The target is the general stress protein CsbD from Emticicia, or possibly one domain of it. The binder is a nanobody, a single antibody domain that reaches its target mainly through three loops, CDR1, CDR2 and CDR3. Residues in both chains are numbered sequentially along the sequences shown.

Target sequence: MNREQLKEEWKVQKSKLLKKFSVLTEDDLFFREGHKDEMLERLQLILGKNKEELIMVFDAINQKQAKA

Starting nanobody: QVQLVESGGGLVQAGDSLRLSCAASGRNPRIKAMGWFRQAPGKERERVASINRRKRSKDYADSVKGRFTISRDNAKRTLYLQMNTLKPEDTAVYYCAAKRKRKPLYWGQGTQVTVSS

Predicted structure:
């Protein structure tokens, strides 16, 4: 999968996360290339979840929409 | 504009207790969430405990549940981590983190906790 396909997938995931968690804002999900880990640490703190739990949330969002 | 300074780390034996402190200084920030992360050598930094604006939203990593307690003293602008029944696997640098709305995470410099058997 190339960089532009990954960016489009992230756009879709970001929209779903904002809809699922009203506490999140777009700036909470922003990251520069190579700094995704910093964004994930923010989400862990805001949502009270560890990294594994966040990965499960992302996977659930992808699976639900990927079958539509 | 928020500065976080951790203290209370040290070298202790398994079974001991330590209390970490994180003092916040600078302008009076509107904090969305605060917490403690730790990083052991060769491992990714992991969340240990967190607290948000709602008091009932205290969350702990499974590995520390029942042993560690996060708390906040608003008057002193200080976050605490009480660490009981310490184990060698708790050895790590512990970092205080704070999230303000529309700002990146603020990090302290870290405090070393070393637990020997």

The starting design sat across a helical stretch of the target and the loop after it. Target residues Glu41, Arg42, Leu45 and Ile46 lay near the middle, Asp28 toward one side, and Gly48 and Lys49 in the loop. The binder brought many positive charges to this partly acidic surface. From CDR1, its Lys32 paired with target Asp28 and hydrogen-bonded to the backbone of Val23, while Ala33 rested on Leu45. From the framework, Arg45 paired with Glu41, Glu44 paired with Lys51, and Arg47 held the Gly48-Lys49 backbone. From CDR3, Lys99 paired with Asp28, and Leu105 lay over Glu41 and Arg42.

Every structure and every outcome described here was computed, not measured in a laboratory. In each round, one replacement was made on the best design so far and compared with it.

The first round was Leu105Ser, in CDR3. Leu105 was a greasy side chain covering target residues Glu41 and Arg42; serine is smaller and polar. The replacement was predicted to hurt, and the starting design stayed in place. The variant's placement on the target was too uncertain for its new contacts to be read. A likely reason is the loss of greasy surface where the leucine had been.

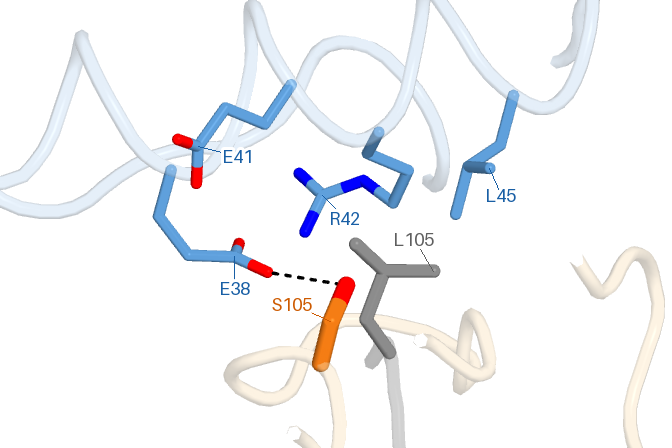
Close-up of Leu105Ser, with the old side chain in gray, the new one in orange and target residues Glu38, Glu41, Arg42 and Leu45 in blue. Only one of the repeated predictions is pictured each time, with dashes for its possible hydrogen bonds; the text goes by what most predictions agree on, which may be fewer bonds.

The next round moved one residue back, to Pro104Trp. Pro104 made no steady contact with the target in the starting design, and tryptophan would put a large aromatic side chain there. Versus the best design so far, the variant was probably a much weaker binder, according to the prediction, and it was set aside. No dependable placement emerged, so the contacts cannot explain the result. One possibility is that the loop needed the stiffness proline gives a backbone.

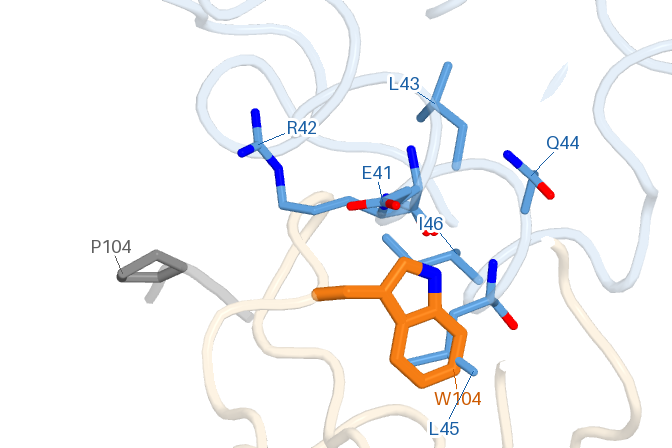
Close-up of Pro104Trp, with the variant laid onto the earlier design's pose near target residues Glu41, Arg42, Leu43, Gln44, Leu45 and Ile46.

Gly35Thr came next, in CDR1. Glycine has no side chain, and Gly35 only grazed target Leu45. Threonine adds a small, branched, partly polar group. Swapping it in was predicted to leave a far weaker binder of the target, so the starting design was kept. Again the modelled placement was not reliable enough to show what the new residue touched. The added bulk may simply have lacked room.

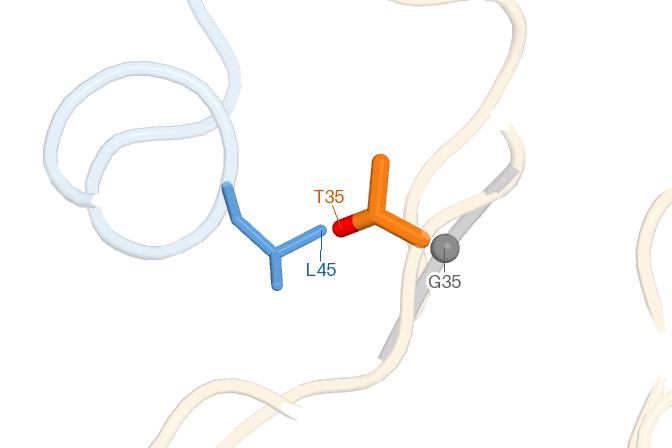
Close-up of Gly35Thr, with the variant laid onto the earlier design's pose beside target Leu45.

The following round returned to position 105 with Leu105Ile. Leucine still covered Glu41 and Arg42, and isoleucine is equally greasy but branches closer to the backbone. This replacement was predicted to help, plainly, and it became the best design so far. Ile105 kept both contacts and added one with target Leu45, while the binder's Lys32 now also lay against Ile46. The extra greasy contact with Leu45 probably contributed.

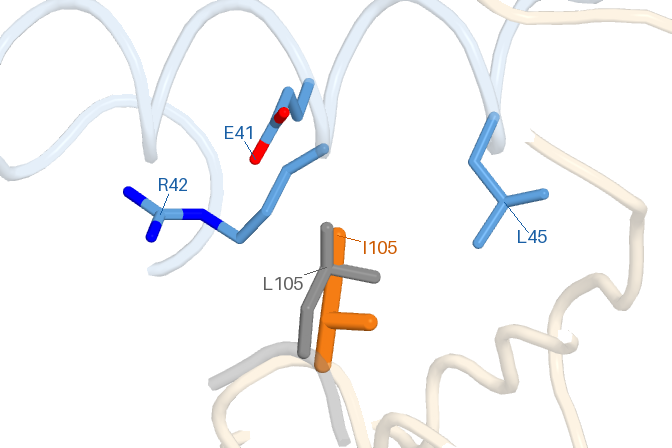
Close-up of Leu105Ile, with target residues Glu41, Arg42 and Leu45.

With Ile105 carried forward, the next replacement was Arg53Leu in CDR2. Arg53 had no steady target contact, and the change exchanged a long positive side chain for a greasy one. Versus the best design so far, the variant was probably an equally good binder, by this prediction, and it was not adopted. Leu53 touched nothing steadily either. Lys32 lost its contacts with Val23 and Ile46, but with no visible cost. Position 53 probably pointed away from the part of the surface that mattered.

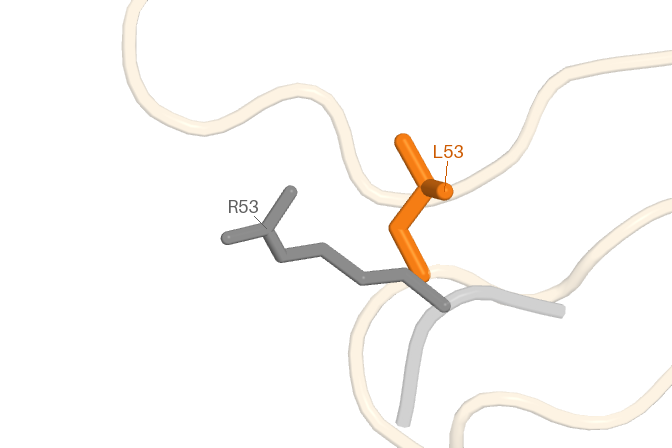
Close-up of Arg53Leu, where no target residue is close enough to be drawn.

Asn52Arg followed, also in CDR2. The Asn52 side chain hydrogen-bonded to the backbone of target Ile46; arginine is much longer and carries a positive charge. Swapping it in was predicted to leave a stronger binder of the target, a plain gain, and Arg52 was carried forward. In this model it rested on Leu47 and Gly48 instead of keeping the hydrogen bond. Elsewhere, Lys32 lost contact with Val23, Arg47 with Gly48, and Lys99 its charge pairing with Asp27. The contacts therefore point both ways, though arginine's greater length may have given it more ways to engage this stretch.

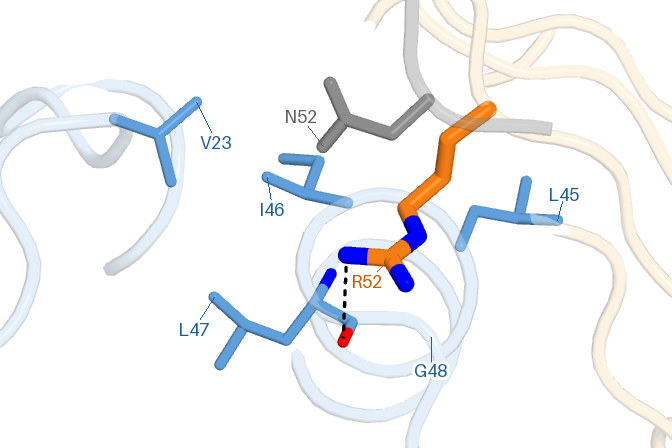
Close-up of Asn52Arg, with target residues Val23, Leu45, Ile46, Leu47 and Gly48.

The next round was Lys99Ala, in CDR3. Lys99 paired with target Asp28 and lay against Arg42 and Ile46, and alanine would remove both its length and its charge. The replacement was predicted to help, again plainly, and Ala99 joined the best design so far. The small residue settled on Leu45. Lys32 now lay against Asp28, Ala33 reached Ile46, and Phe37 moved its contact from Glu41 to Gln44, while Arg52 gave up Leu47 and Gly48. One plausible reason is that removing Lys99 took a positive charge away from the target's own positive Arg42, while Lys32 still served Asp28.

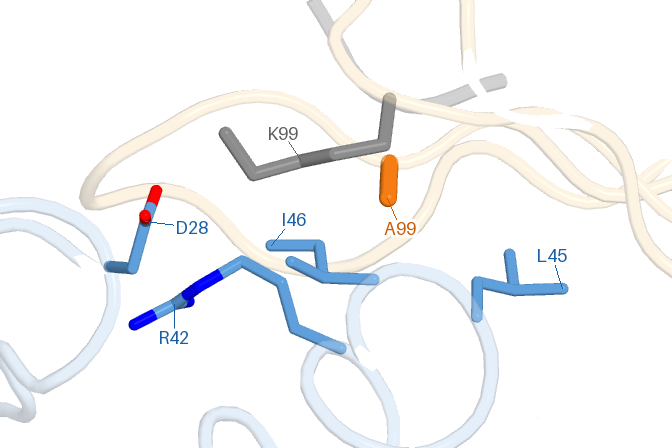
Close-up of Lys99Ala, with target residues Asp28, Arg42, Leu45 and Ile46.

Gly35Phe went back to the CDR1 glycine, which still only grazed Leu45. Phenylalanine would offer a large aromatic ring to a greasy neighbor. Versus the best design so far, the variant was probably far weaker, on this prediction, and it was dropped. Its placement could not be trusted, so no new contacts can be described. As with threonine, lack of space for a side chain is a reasonable guess.

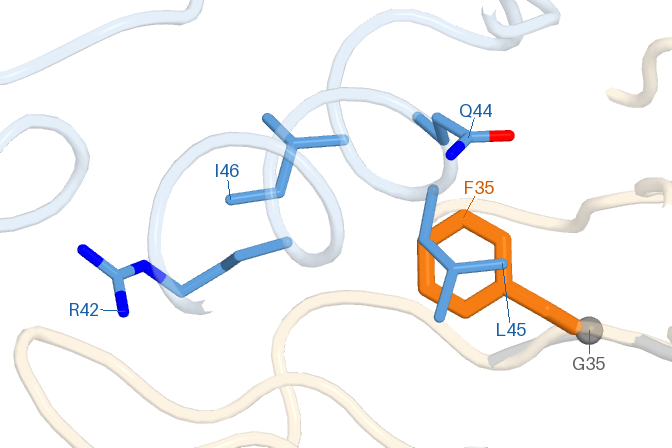
Close-up of Gly35Phe, with the variant laid onto the earlier design's pose near target residues Arg42, Gln44, Leu45 and Ile46.

Pro104Asp revisited the CDR3 proline, which by now rested on target Glu38. Aspartate is flexible and negatively charged. Swapping it in was predicted to leave a much weaker binder, and proline stayed. Asp104 only brushed Arg42, contact with Glu38 was gone, and nearby Arg102 lost its backbone-to-backbone hydrogen bond with Asp27. Losing proline's stiffness could have disturbed the loop, which would also fit the earlier tryptophan result.

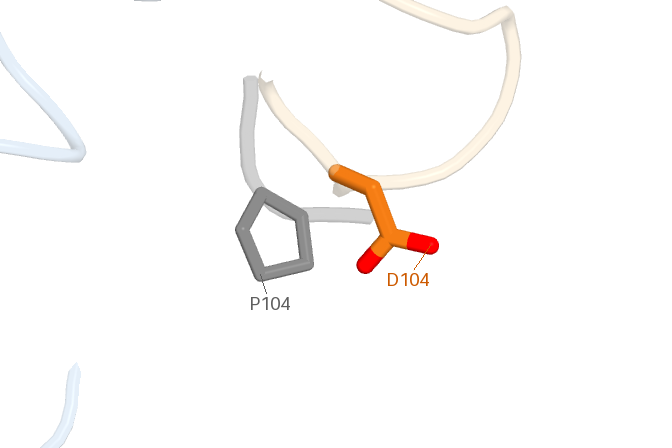
Close-up of Pro104Asp, with the old binder laid onto the new pose and no target residue close enough to be drawn.

Arg102Tyr tested a neighbor in the same loop. Arg102 paired its charge with target Asp27, lay against Asp27 and Phe30, and shared a backbone-to-backbone hydrogen bond with Asp27. Tyrosine is aromatic and uncharged. The replacement was predicted to hurt, and arginine was retained. Tyr102 kept the backbone bond and both packing contacts, but not the charge pairing. That missing attraction is the likeliest reason.

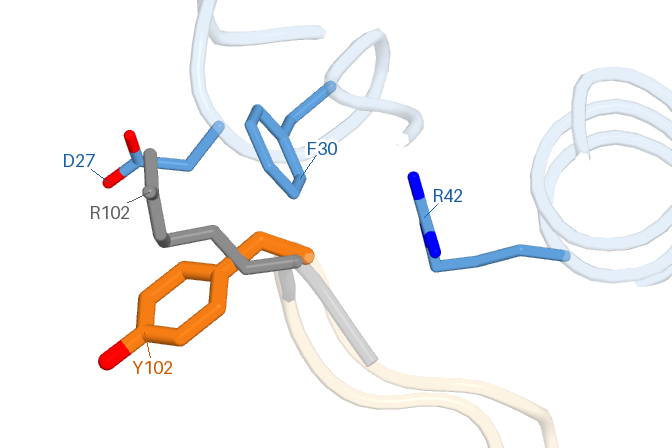
Close-up of Arg102Tyr, with target residues Asp27, Phe30 and Arg42.

Gly35Asp put a small, negatively charged side chain at the CDR1 glycine, still barely in reach of Leu45. Versus the best design so far, the variant was probably a far weaker binder, as modelled, and it was not kept. No trustworthy placement was obtained, so its contacts are unknown. Threonine, phenylalanine and aspartate differ greatly in chemistry, but all add a side chain where glycine has none, and that shared feature may be the problem.

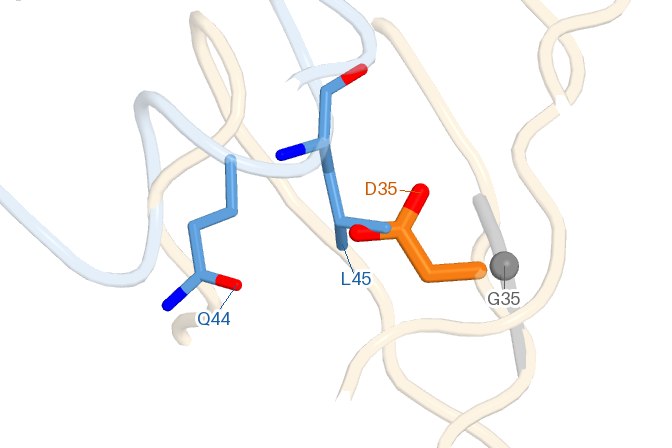
Close-up of Gly35Asp, with the variant laid onto the earlier design's pose near target residues Gln44 and Leu45.

Arg100Ser, in CDR3, exchanged a long positive side chain for a short polar one. Arg100 had only a marginal contact with target Arg42. Swapping in serine was predicted to leave an equally good binder of the target, so the best design so far was unchanged. Ser100 made the same marginal contact. There was probably little interaction here to lose.

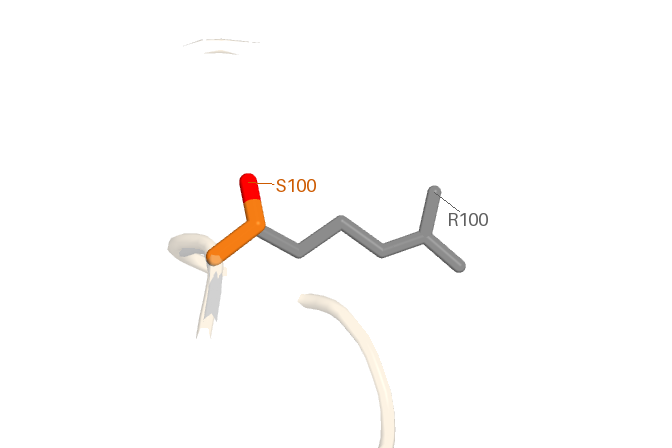
Close-up of Arg100Ser, where no target residue is close enough to be drawn.

Lys32Arg kept a positive charge in CDR1 but changed its shape. Lys32 paired with target Asp28 and lay against Asp28 and Ile46. The replacement was predicted to do essentially nothing, and lysine remained. Arg32 still paired with Asp28 and touched Ile46, and its side chain gained a hydrogen bond to the backbone of Val23. Keeping the positive charge probably kept most of what mattered.

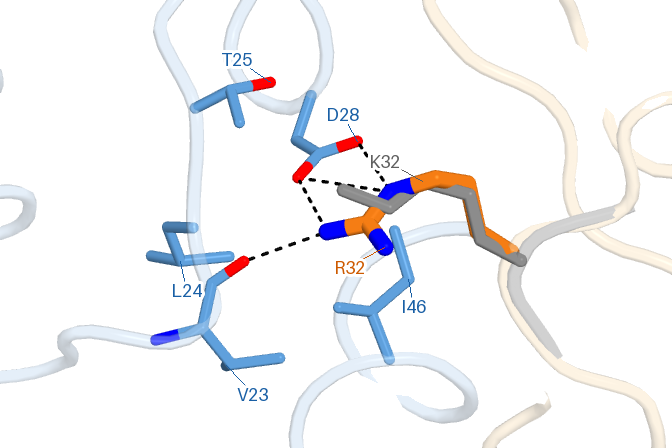
Close-up of Lys32Arg, with target residues Val23, Leu24, Thr25, Asp28 and Ile46.

Ala98Ser made a small change at the base of CDR3, adding a polar group to a residue that just reached target Leu45. Versus the best design so far, the variant was probably an equally good binder, by prediction, and it was not carried forward. Ser98 made the same slight contact, although Ala33 lost its touch on Ile46. The two side chains are close in size, which may explain the small effect.

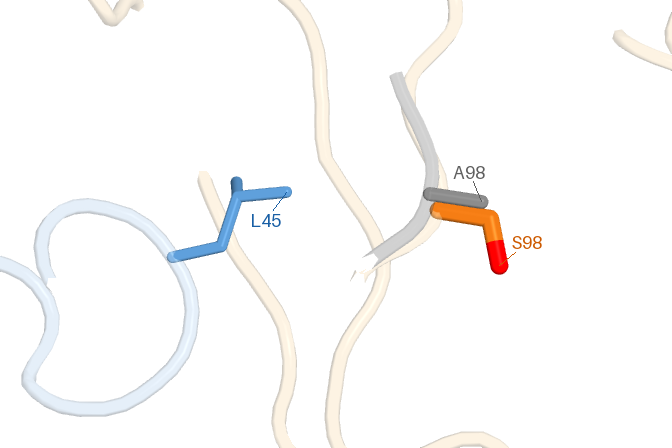
Close-up of Ala98Ser, with target residue Leu45.

Arg56Gly removed an entire side chain from CDR2. Arg56 had no steady contact with the target. Swapping in glycine was predicted to leave an equally good binder, and arginine stayed in the best design so far. Gly56 made no steady contact either, so the side chain was probably not taking a direct part in the interface.

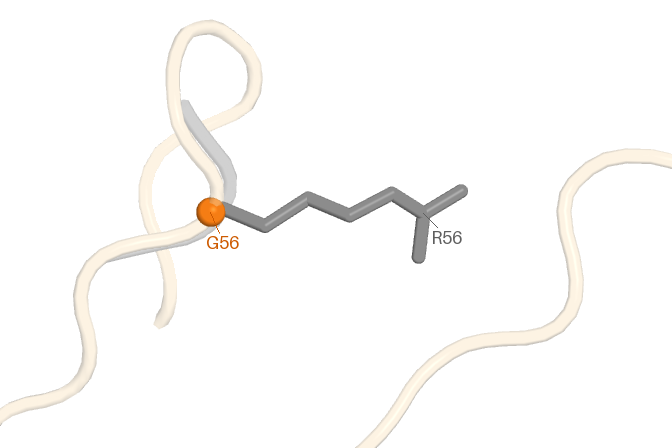
Close-up of Arg56Gly, where no target residue is close enough to be drawn.

Ser50Gln lengthened a polar side chain in CDR2. Ser50 lay against target Leu45. The replacement was predicted to hurt, and serine was kept. Gln50 held Leu45 and added Gly48, but Ala33 lost Ile46, Arg47 lost Gln44, and Lys101 lost its charge pairing with Asp27. The larger side chain may have crowded its neighbors, costing more than its one new contact returned.

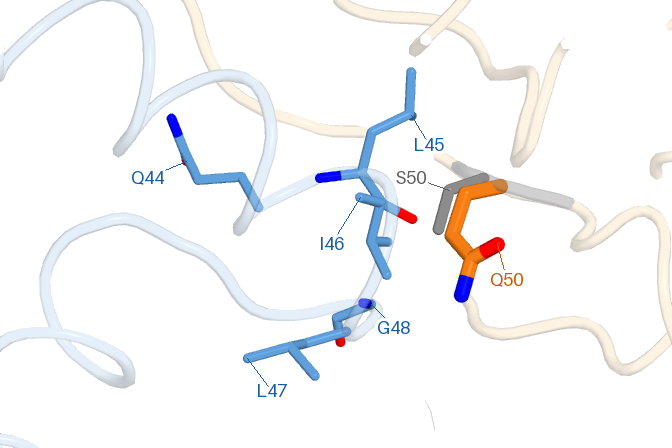
Close-up of Ser50Gln, with target residues Gln44, Leu45, Ile46, Leu47 and Gly48.

Pro104Thr tried a small, uncharged residue in place of the proline resting on Glu38. Versus the best design so far, the variant was probably much the weaker binder, in the prediction, and proline stayed. Thr104 only skimmed Arg42, and Lys101 lost its pairing with Asp27. Since aromatic, charged and small polar residues all fared badly here, the loss of proline itself is the simplest shared explanation.

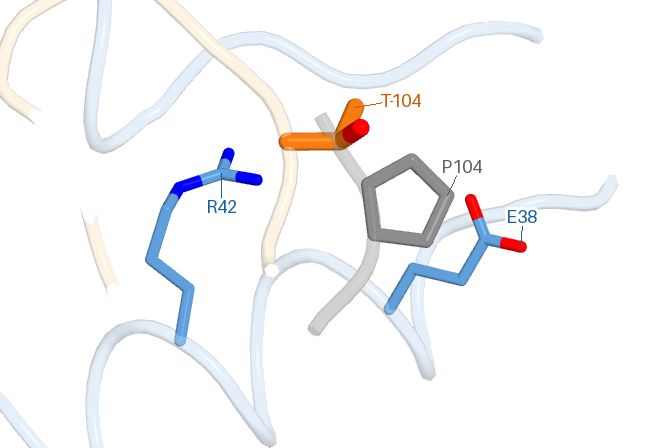
Close-up of Pro104Thr, with target residues Glu38 and Arg42.

That was the last round. The best design overall carried Leu105Ile, Asn52Arg and Lys99Ala together, and was predicted to bind far better than the starting nanobody. Its modelled interface was only moderately confident.

Final nanobody: QVQLVESGGGLVQAGDSLRLSCAASGRNPRIKAMGWFRQAPGKERERVASIRRRKRSKDYADSVKGRFTISRDNAKRTLYLQMNTLKPEDTAVYYCAAARKRKPIYWGQGTQVTVSS

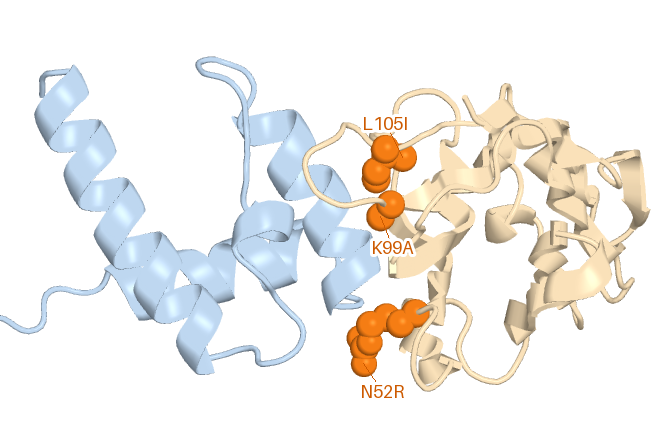
The whole final complex, with the target in pale blue, the binder in pale orange and the changed side chains at positions 52, 99 and 105 as orange spheres.

For this target, the predictions favor a binder that covers the Glu41, Arg42 and Leu45 patch with a greasy residue at position 105. Isoleucine did better than leucine, and polar serine did worse. Beside it, position 99 favored small alanine over lysine, and position 50 favored small serine over glutamine. Position 52 favored arginine over asparagine; in the final model its side chain hydrogen-bonded to the backbone of Ile46, so its role should not be tied to one fixed set of contacts.

Positive charge is useful where it meets the target's acids. Position 32 accepted lysine or arginine opposite Asp28, and arginine at 102 did better than tyrosine opposite Asp27. Charge was not helpful everywhere, as the gain from removing Lys99 shows. Lys101 also paired with Asp27, and Arg47 held the Gly48-Lys49 backbone, but neither was replaced, so their importance is only suggested by their contacts.

The clearest things to avoid are any of the tried side chains at Gly35 and any of the tried substitutes for Pro104. Positions 53, 56, 98 and 100 each tolerated the one replacement tested, which makes them more promising places to adjust other properties than to seek tighter predicted binding.